# Designing a minibinder against UbiE

The surface covered on the bacterial ubiquinone/menaquinone biosynthesis C-methylase UbiE consisted of one face of a helix, the loop after it, and part of a neighbouring helix. It mixed small and hydrophobic residues with glutamines and a few charges.

Target sequence: MKRIDYDERQYAVYPAGRALSDDAAQLWASVFAQWAGALRPQAVLDLGSGTGRFTPMLAEIFGGPVCGVEPSQRMRQVAVETAAHPNVRYLEGGAEAIPLPDRSCDLVLMFLVLHHVVDRQAAAAELRRVLRPGGRILLCGMFSDQLPDLLWHRYFPAAKRVEQQVFPTLAEVTELFGMRVLGVERVTVPVAPSLAAYADRLRLRAISIFEHLTEEEIEQGFAALDRAVEAEVTARPATMDTDLLVLGVGD

Starting binder sequence: SNEELARILGKALVFVVAKEGGDSSKQFVIIVNSYLDVLERVEKGEFKTAEEVIDAYIESFSEEEKKEFGKEKFKKLKEALEEFKEKVK

Folding the sequences together gives this model.
Amino acid sequence: MKRIDYDERQYAVYPAGRALSDDAAQLWASVFAQWAGALRPQAVLDLGSGTGRFTPMLAEIFGGPVCGVEPSQRMRQVAVETAAHPNVRYLEGGAEAIPLPDRSCDLVLMFLVLHHVVDRQAAAAELRRVLRPGGRILLCGMFSDQLPDLLWHRYFPAAKRVEQQVFPTLAEVTELFGMRVLGVERVTVPVAPSLAAYADRLRLRAISIFEHLTEEEIEQGFAALDRAVEAEVTARPATMDTDLLVLGVGD
Amino acid sequence: SNEELARILGKALVFVVAKEGGDSSKQFVIIVNSYLDVLERVEKGEFKTAEEVIDAYIESFSEEEKKEFGKEKFKKLKEALEEFKEKVK
């Protein structure tokens, strides 16, 4: 699977292309709380924390220390400047070598991270190492054997073919971690206030996915999307489905 | 079962956040903390029905927390939870 270069291209567009509204972030955080259990305080690992969009909220909700682990220096710098909290630390690291002690976390959040991980077996071993008994992983992603009908698939149908090739299946992830499945939930959240805003967001992300599409596929997709934007009489929010897999360590 | 009641309470949390949410981070944290307080009671076996659990959630907000929402916002939050309660009957 091709690694996306977050330090060069994705970082340059993230501050300008807001991915989540406050409403969407609250909805996601409520879903995390639903699955995290009643334990408070909880020590939380935000693995692949990016710019820290969930990290302070996790500290507020669960009342314990939160570590945001992120390999990109540029994303960590944004997080320190814009997502600071007394109980939050941002650390350099990746899923394959988590800079935390054994049995130090009650909860791990992986939000759209696993498909970027090169050595997934090493990552699964590290996650088993850092989790306490009764600990949980909240793994948000896309699974190639149950891809949702995403709005962007309508305009870029070749993207679904690519996603089926690059994302793991749900079964592969479950077997990889060797942990108990506590639940699977499809979460629908708003991602843009209009189709026009959604189109602008897609252009900001073209580098990572469009590397796998032909120029003709890209041109046809944006032409169709632009026509749909022009035809839209009343702006409606664009939504996106993402899957949550909840894994648990036995007591 | 306590597990089924906990699941219903979690769905109530997600439902009310989808409809109302917090107007501020502080309001949102109150919504979630009240959920967590009731979840502890569910896990201890204090409830037998989904209706009892949702009523406990509605009643979990202190007078200070109600002031943080304001009268109109809290009314809408309560109405959303009452709506959810009707759906789980």
């Amino acid at each position: 699977m091709k690694r996306i270069d977050y330090d060069e291209r994705q970082y340059a567009v993230y501050p300008a292309g807001r991915a989540l509204s406050d409403d969407a972030a609250q909805l996601w955080a409520s879903v995390f709380a639903q699955w995290a259990g009643a334990l408070r305080p909880q020590a939380v690992l935000d693995l692949g924390s990016g710019t820290g969009r969930f990290t302070p909220m996790l500290a507020e909700i669960f009342g314990g220390p939160v570590c945001g682990v992120e390999p990109s220096q540029r994303m960590r710098q944004v997080a320190v400047e814009t997502a600071a909290h007394p109980n939050v630390r941002y650390l350099e690291g990746g899923a394959e070598a988590i800079p935390l002690p054994d049995r130090s976390c009650d909860l791990v959040l992986m939000f759209l991270v696993l498909h970027h991980v090169v050595d997934r077996q090493a990552a699964a071993a590290e996650l088993r190492r850092v989790l306490r008994p009764g600990g949980r992983i909240l793994l948000c992603g896309m699974f190639s054997d149950q891809l949702p009908d995403l709005l962007w698939h309508r305009y870029f149908p070749a993207a679904k073919r690519v996603e089926q090739q690059v994302f793991p299946t749900l079964a592969e992830v479950t077997e990889l971690f060797g942990m108990r499945v506590l639940g699977v939930e499809r979460v629908t959240v708003p991602v843009a206030p209009s189709l026009a805003a959604y189109a602008d967001r897609l252009r900001l992300r073209a580098i990572s996915i469009f590397e796998h599409l032909t120029e003709e596929e890209i041109e046809q997709g944006f032409a169709a999307l632009d026509r749909a934007v022009e035809a839209e009489v009343t702006a409606r929010p664009a939504t996106m489905d993402t899957d949550l897999l909840v894994l648990g360590v036995g007591d | 079962s306590n597990e089924e009641l906990a699941r219903i309470l979690g769905k109530a949390l997600v439902f009310v956040v989808a409809k109302e949410g917090g107007d501020s981070s502080k309001q949102f944290v109150i919504i979630v903390n009240s959920y967590l307080d009731v979840l502890e009671r569910v896990e201890k076996g204090e409830f037998k029905t989904a209706e009892e659990v949702i009523d406990a959630y509605i009643e979990s907000f202190s007078e200070e927390e109600k002031k943080e929402f304001g009268k109109e916002k809290f009314k809408k939050l309560k109405e959303a939870l009452e709506e959810f309660k009707e759906k789980v009957k």

The 89-residue minibinder met this surface with its first two helices and the loop between them. All structures and outcomes here were computed, and none of the binders was made or assayed. Each mutant was built on the running best and compared with it.

## N to L at position 33

Binder N33, in helix 2, only grazed target R40 and I61. With leucine, predicted binding was greatly improved, and the mutant became the running best. L33 packed against target I61, probably a better partner for a hydrocarbon than for a polar amide.

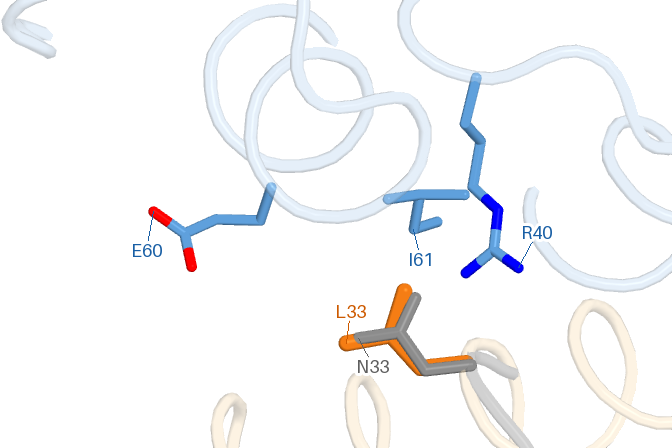
N to L at position 33, with the old side chain gray, the new one orange, and target R40, E60 and I61 blue. The close-ups each come from a single predicted structure, whose polar contacts are dashed; some don't hold up in repeat predictions, and the text doesn't count them.

## R to W at position 7

Binder R7, in helix 1, had no lasting contact with the target. The tryptophan mutant ranked far lower. No reliable bound arrangement emerged, perhaps because the rigid indole was hard to accommodate.

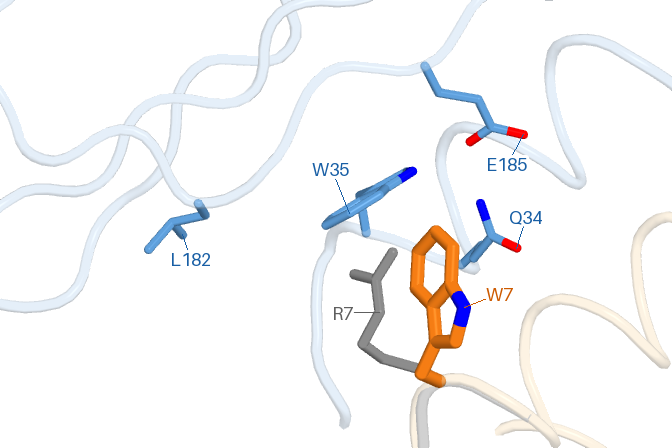
R to W at position 7, overlaid on the earlier pose, with target Q34, W35, L182 and E185.

## G to L at position 10

In helix 1, binder G10 lightly touched target Q34. Leucine sharply reduced predicted binding. The complex could not be modelled with confidence, and the lack of a side chain here may have been what let the helices approach closely.

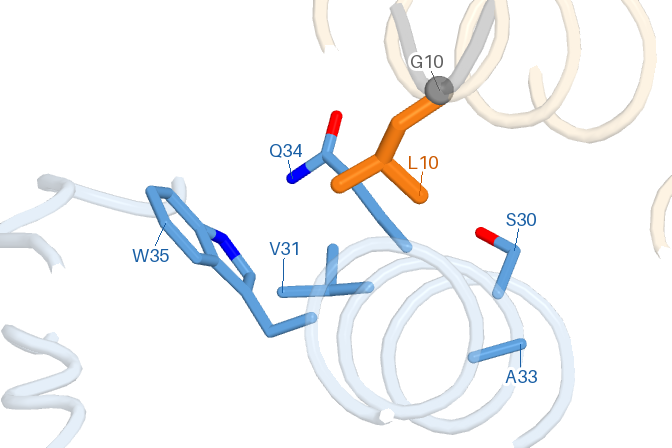
G to L at position 10, overlaid on the earlier pose, with target S30, V31, A33, Q34 and W35.

## L to S at position 13

Binder L13, in helix 1, rested against target S30. This mutant ranked far lower. Its placement was uncertain, plausibly because serine removed nonpolar surface that helped seat the helix.

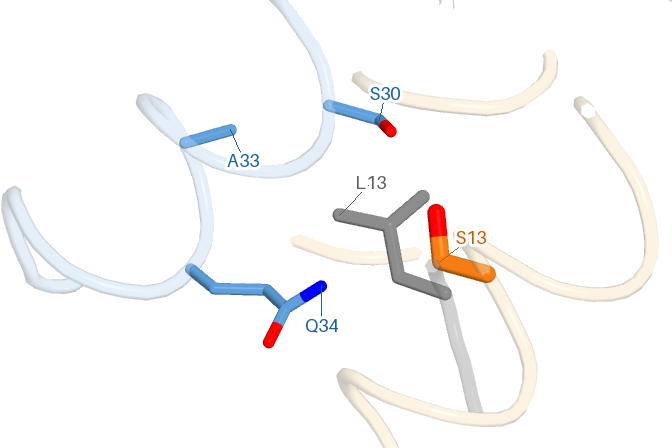
L to S at position 13, with target S30, A33 and Q34.

## V to S at position 17

A turn further along, binder V17 packed against target Q26 and S30. Predicted binding was much reduced by serine. S17 merely brushed target S30, and binder V14 lost its packing there too, suggesting that the valine had supported its neighbour's fit.

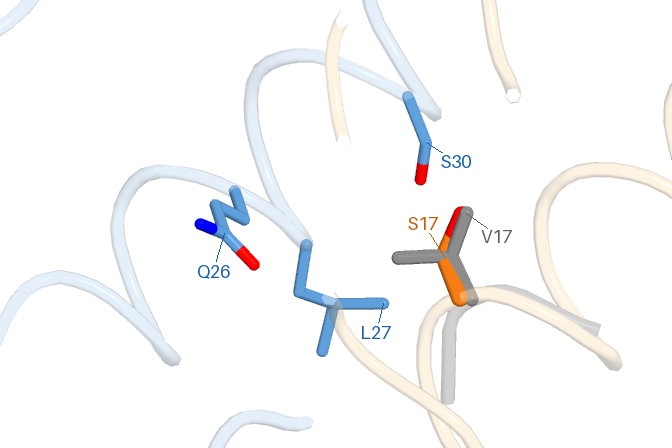
V to S at position 17, with target Q26, L27 and S30.

## F to Y at position 28

Binder F28, in helix 2, nestled among target Q26, A29, S30 and M57. The tyrosine mutant ranked far lower. Y28 still packed against target Q26, A29 and M57, and hydrogen-bonded to the backbone of Q26 and S30 and to the S30 side chain. Those bonds may not have repaid the cost of fitting and desolvating a hydroxyl.

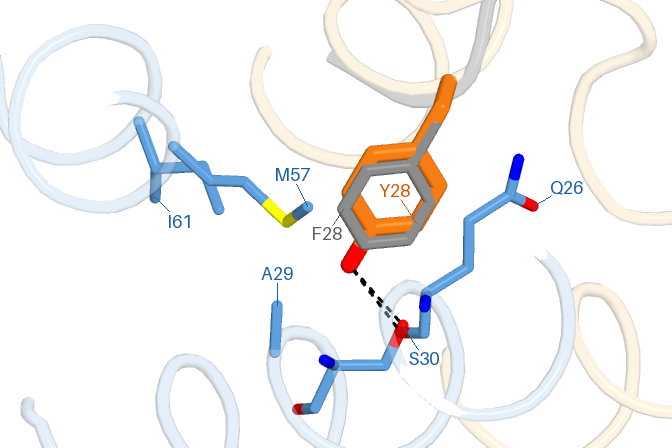
F to Y at position 28, with target Q26, A29, S30, M57 and I61.

## E to L at position 43

Binder E43, late in helix 2, made marginal contact with target A38. The replacement strongly reduced predicted binding. L43 made the same faint contact, while binder L39 lost its packing with target G37, possibly through a shift of the helix end.

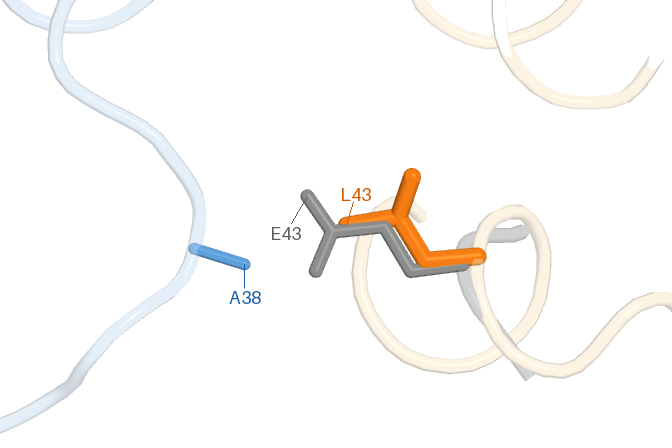
E to L at position 43, with target A38.

## S to Q at position 24

In the binder's loop, S24 just reached target Q26. With glutamine, the design ranked far lower. That light contact persisted, but binder V14 stopped packing against target V31. These small changes did not readily explain so large a drop.

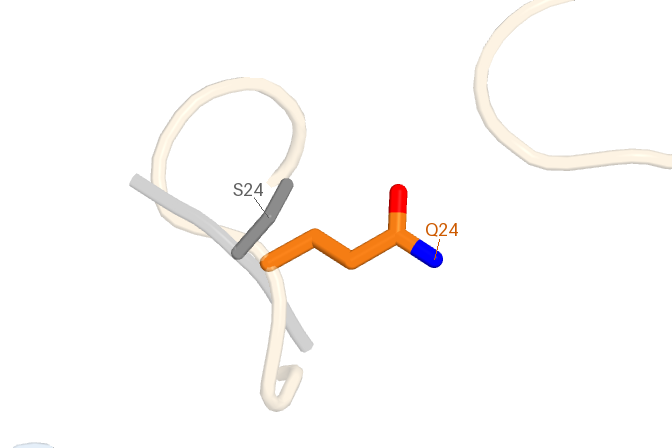
S to Q at position 24, with no target residue near enough to draw.

## D to L at position 23

The binder's D23, also in the loop, had no consistent target partner. Leucine improved predicted binding, and this mutant, which retained L33, became the running best. L23 took over from binder G22 in making a backbone hydrogen bond with target Q26. G22 formed one with the target's D23 instead, and binder F28 gained packing with target I61. The benefit probably came from a resettled loop, and perhaps from removing a negative charge near the target's aspartate.

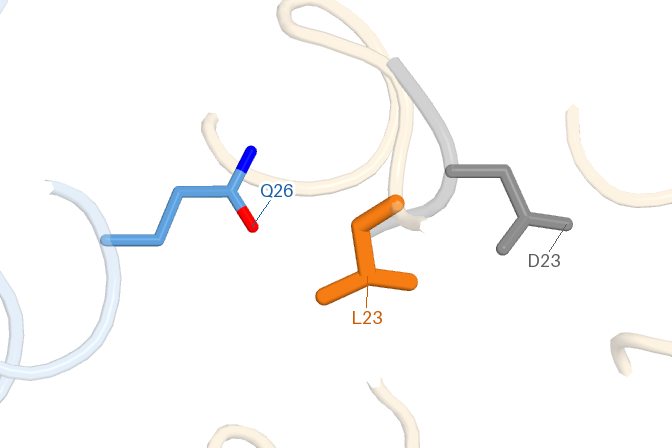
D to L at position 23, with target Q26.

## L to Y at position 13

Binder L13 lay against target S30 in the running best. Predicted binding was greatly reduced with tyrosine, and no dependable pose was found. Together with the serine result, this suggested a need for a medium-sized nonpolar side chain.

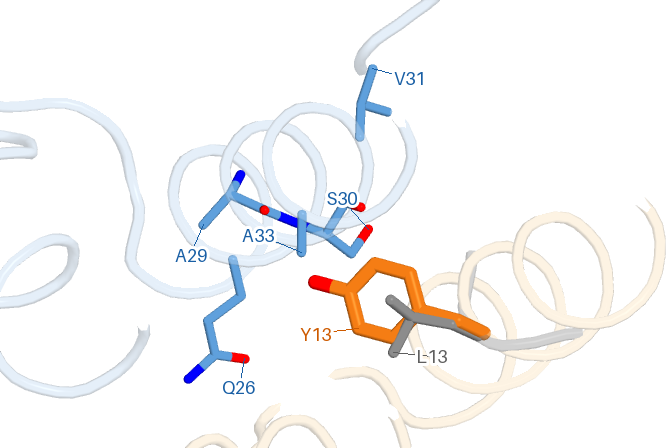
L to Y at position 13, overlaid on the earlier pose, with target Q26, A29, S30, V31 and A33.

## E to D at position 65

Binder E65, in helix 4, did not steadily engage the target. Predicted binding was essentially unchanged, and the replacement was not kept. D65 gained no contact, so shortening this acid probably mattered little to the interface.

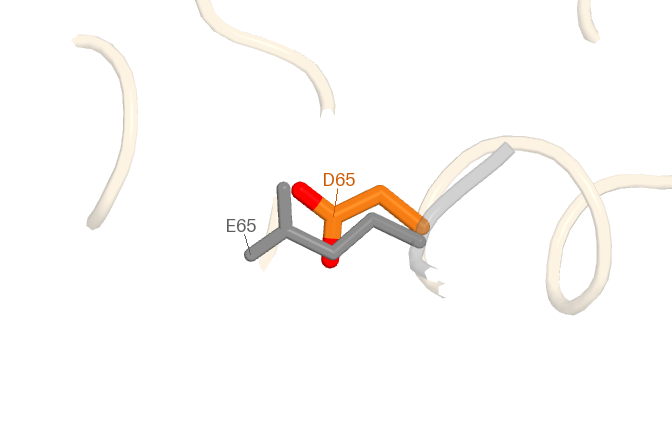
E to D at position 65, with no target residue within drawing range.

## L to F at position 81

In helix 5, binder L81 had no regular target contact. The mutant ranked about the same, so leucine stayed. F81 also found no partner on the target, and the binder apparently tolerated the larger ring.

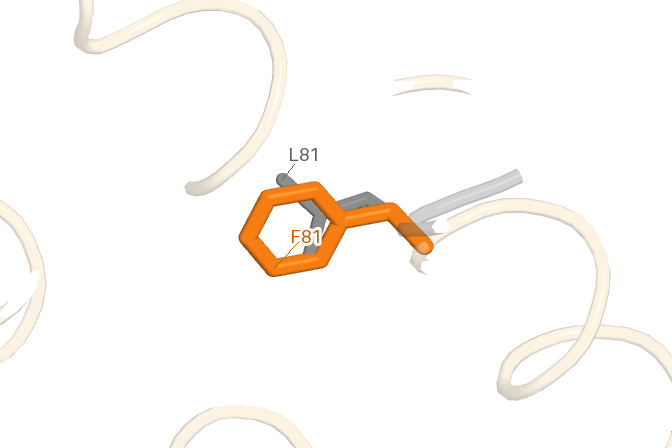
L to F at position 81, with no target residue close enough to show.

## G to N at position 21

Binder G21, in the loop, skimmed target D23. Asparagine left predicted binding about unchanged and was not carried forward. N21 touched the same residue just as lightly, suggesting room for a side chain but little to gain from this one.

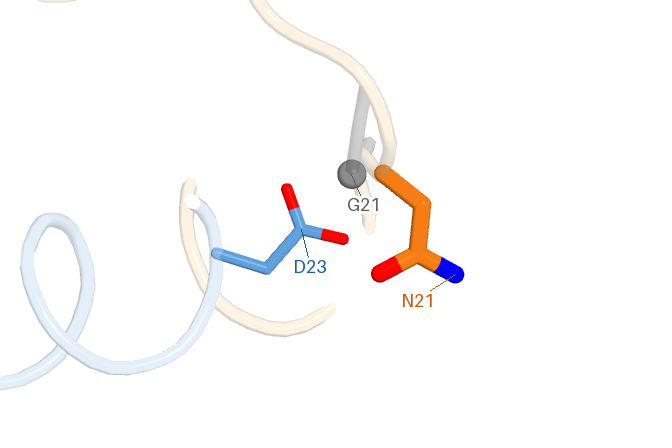
G to N at position 21, with target D23.

## F to S at position 28

Binder F28 by now contacted target Q26, A29, S30, M57 and I61. The serine mutant ranked far lower. S28 kept only the packing with target Q26. Binder K11 also lost a backbone hydrogen bond with target Q34, and binder L39 its packing with target G37. Serine was presumably too small to bridge the two target helices.

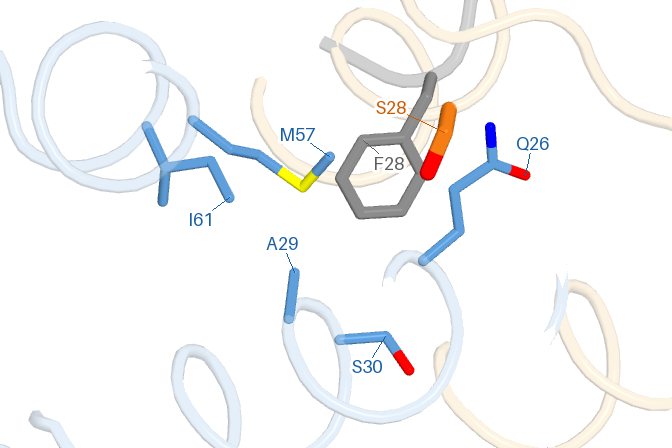
F to S at position 28, with target Q26, A29, S30, M57 and I61.

## K to Y at position 11

Binder K11, in helix 1, shared a backbone hydrogen bond with target Q34. Tyrosine reduced predicted binding by a wide margin. The binder could not be placed reliably, so the cause remained unclear, though crowding by the ring was possible.

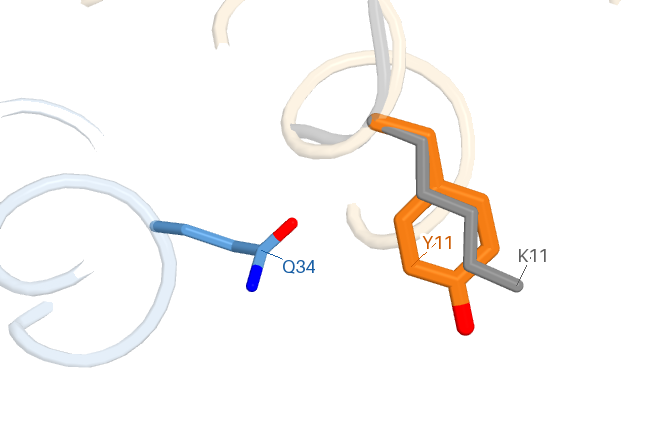
K to Y at position 11, overlaid on the earlier pose, with target Q34.

## L to Q at position 39

From helix 2, binder L39 covered G37 and A38 in the target's loop. The glutamine mutant ranked lower. Q39 held no stable contact, and the bond between binder K11 and target Q34 disappeared. A polar amide probably suited this small nonpolar patch less well.

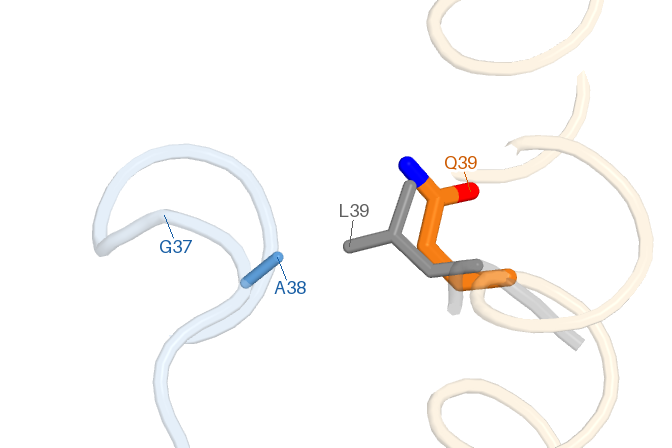
L to Q at position 39, with target G37 and A38.

## G to Y at position 22

Binder G22, in the loop, made a backbone hydrogen bond with target D23. Predicted binding was reduced by the replacement. Y22 only grazed that aspartate, and binder K11 lost its bond with target Q34, although binder R7 gained packing with target W35. Glycine may have allowed a loop shape that tyrosine disfavored.

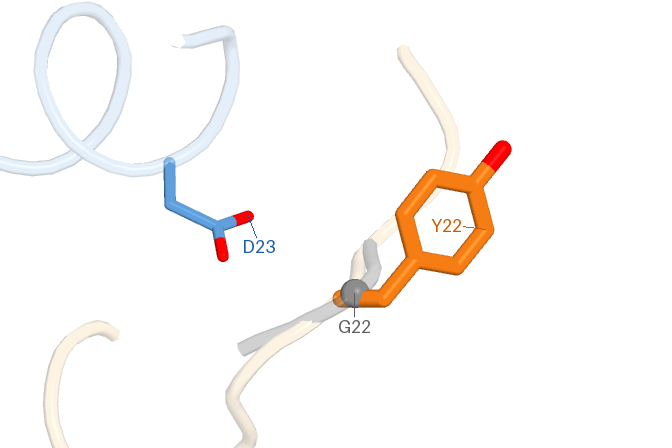
G to Y at position 22, with target D23.

## The final design

The best design overall combined N to L at position 33 with D to L at position 23. It ranked far higher than the start, and its interface was predicted with confidence.

Final binder sequence: SNEELARILGKALVFVVAKEGGLSSKQFVIIVLSYLDVLERVEKGEFKTAEEVIDAYIESFSEEEKKEFGKEKFKKLKEALEEFKEKVK

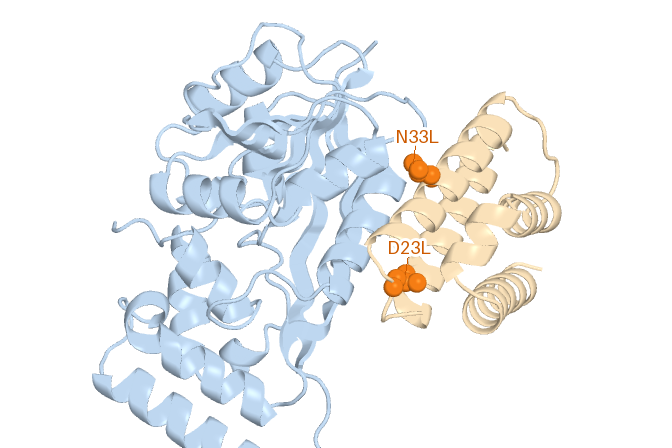
The final complex, with the target pale blue, the binder pale orange, and the replaced side chains L23 and L33 as orange spheres.

## What this target wanted from a binder

The predictions favored closely fitted hydrophobic side chains. In binder helix 2, these were phenylalanine at 28 spanning both target helices, leucine at 33 against target I61, and leucine at 39 over target G37 and A38. In helix 1, they were leucine at 13 and valine at 17 around target S30, with G10, R7 and K11 best left in place. The preferred binder loop had G22 and L23 making backbone hydrogen bonds with target D23 and Q26.

Binder V14, V29, V32, Y35 and L36 supplied further modelled packing, and binder D37 and E40 formed salt bridges with target R40, but none of these positions was varied.

The predictions argued against large side chains at binder positions 10 and 22, aromatic rings at 7, 11 and 13, and polar replacements at 13, 17, 28 and 39, even when new hydrogen bonds formed. They also disfavored glutamine at 24 and leucine at 43, where a faint target contact did not mean that the position was free to change.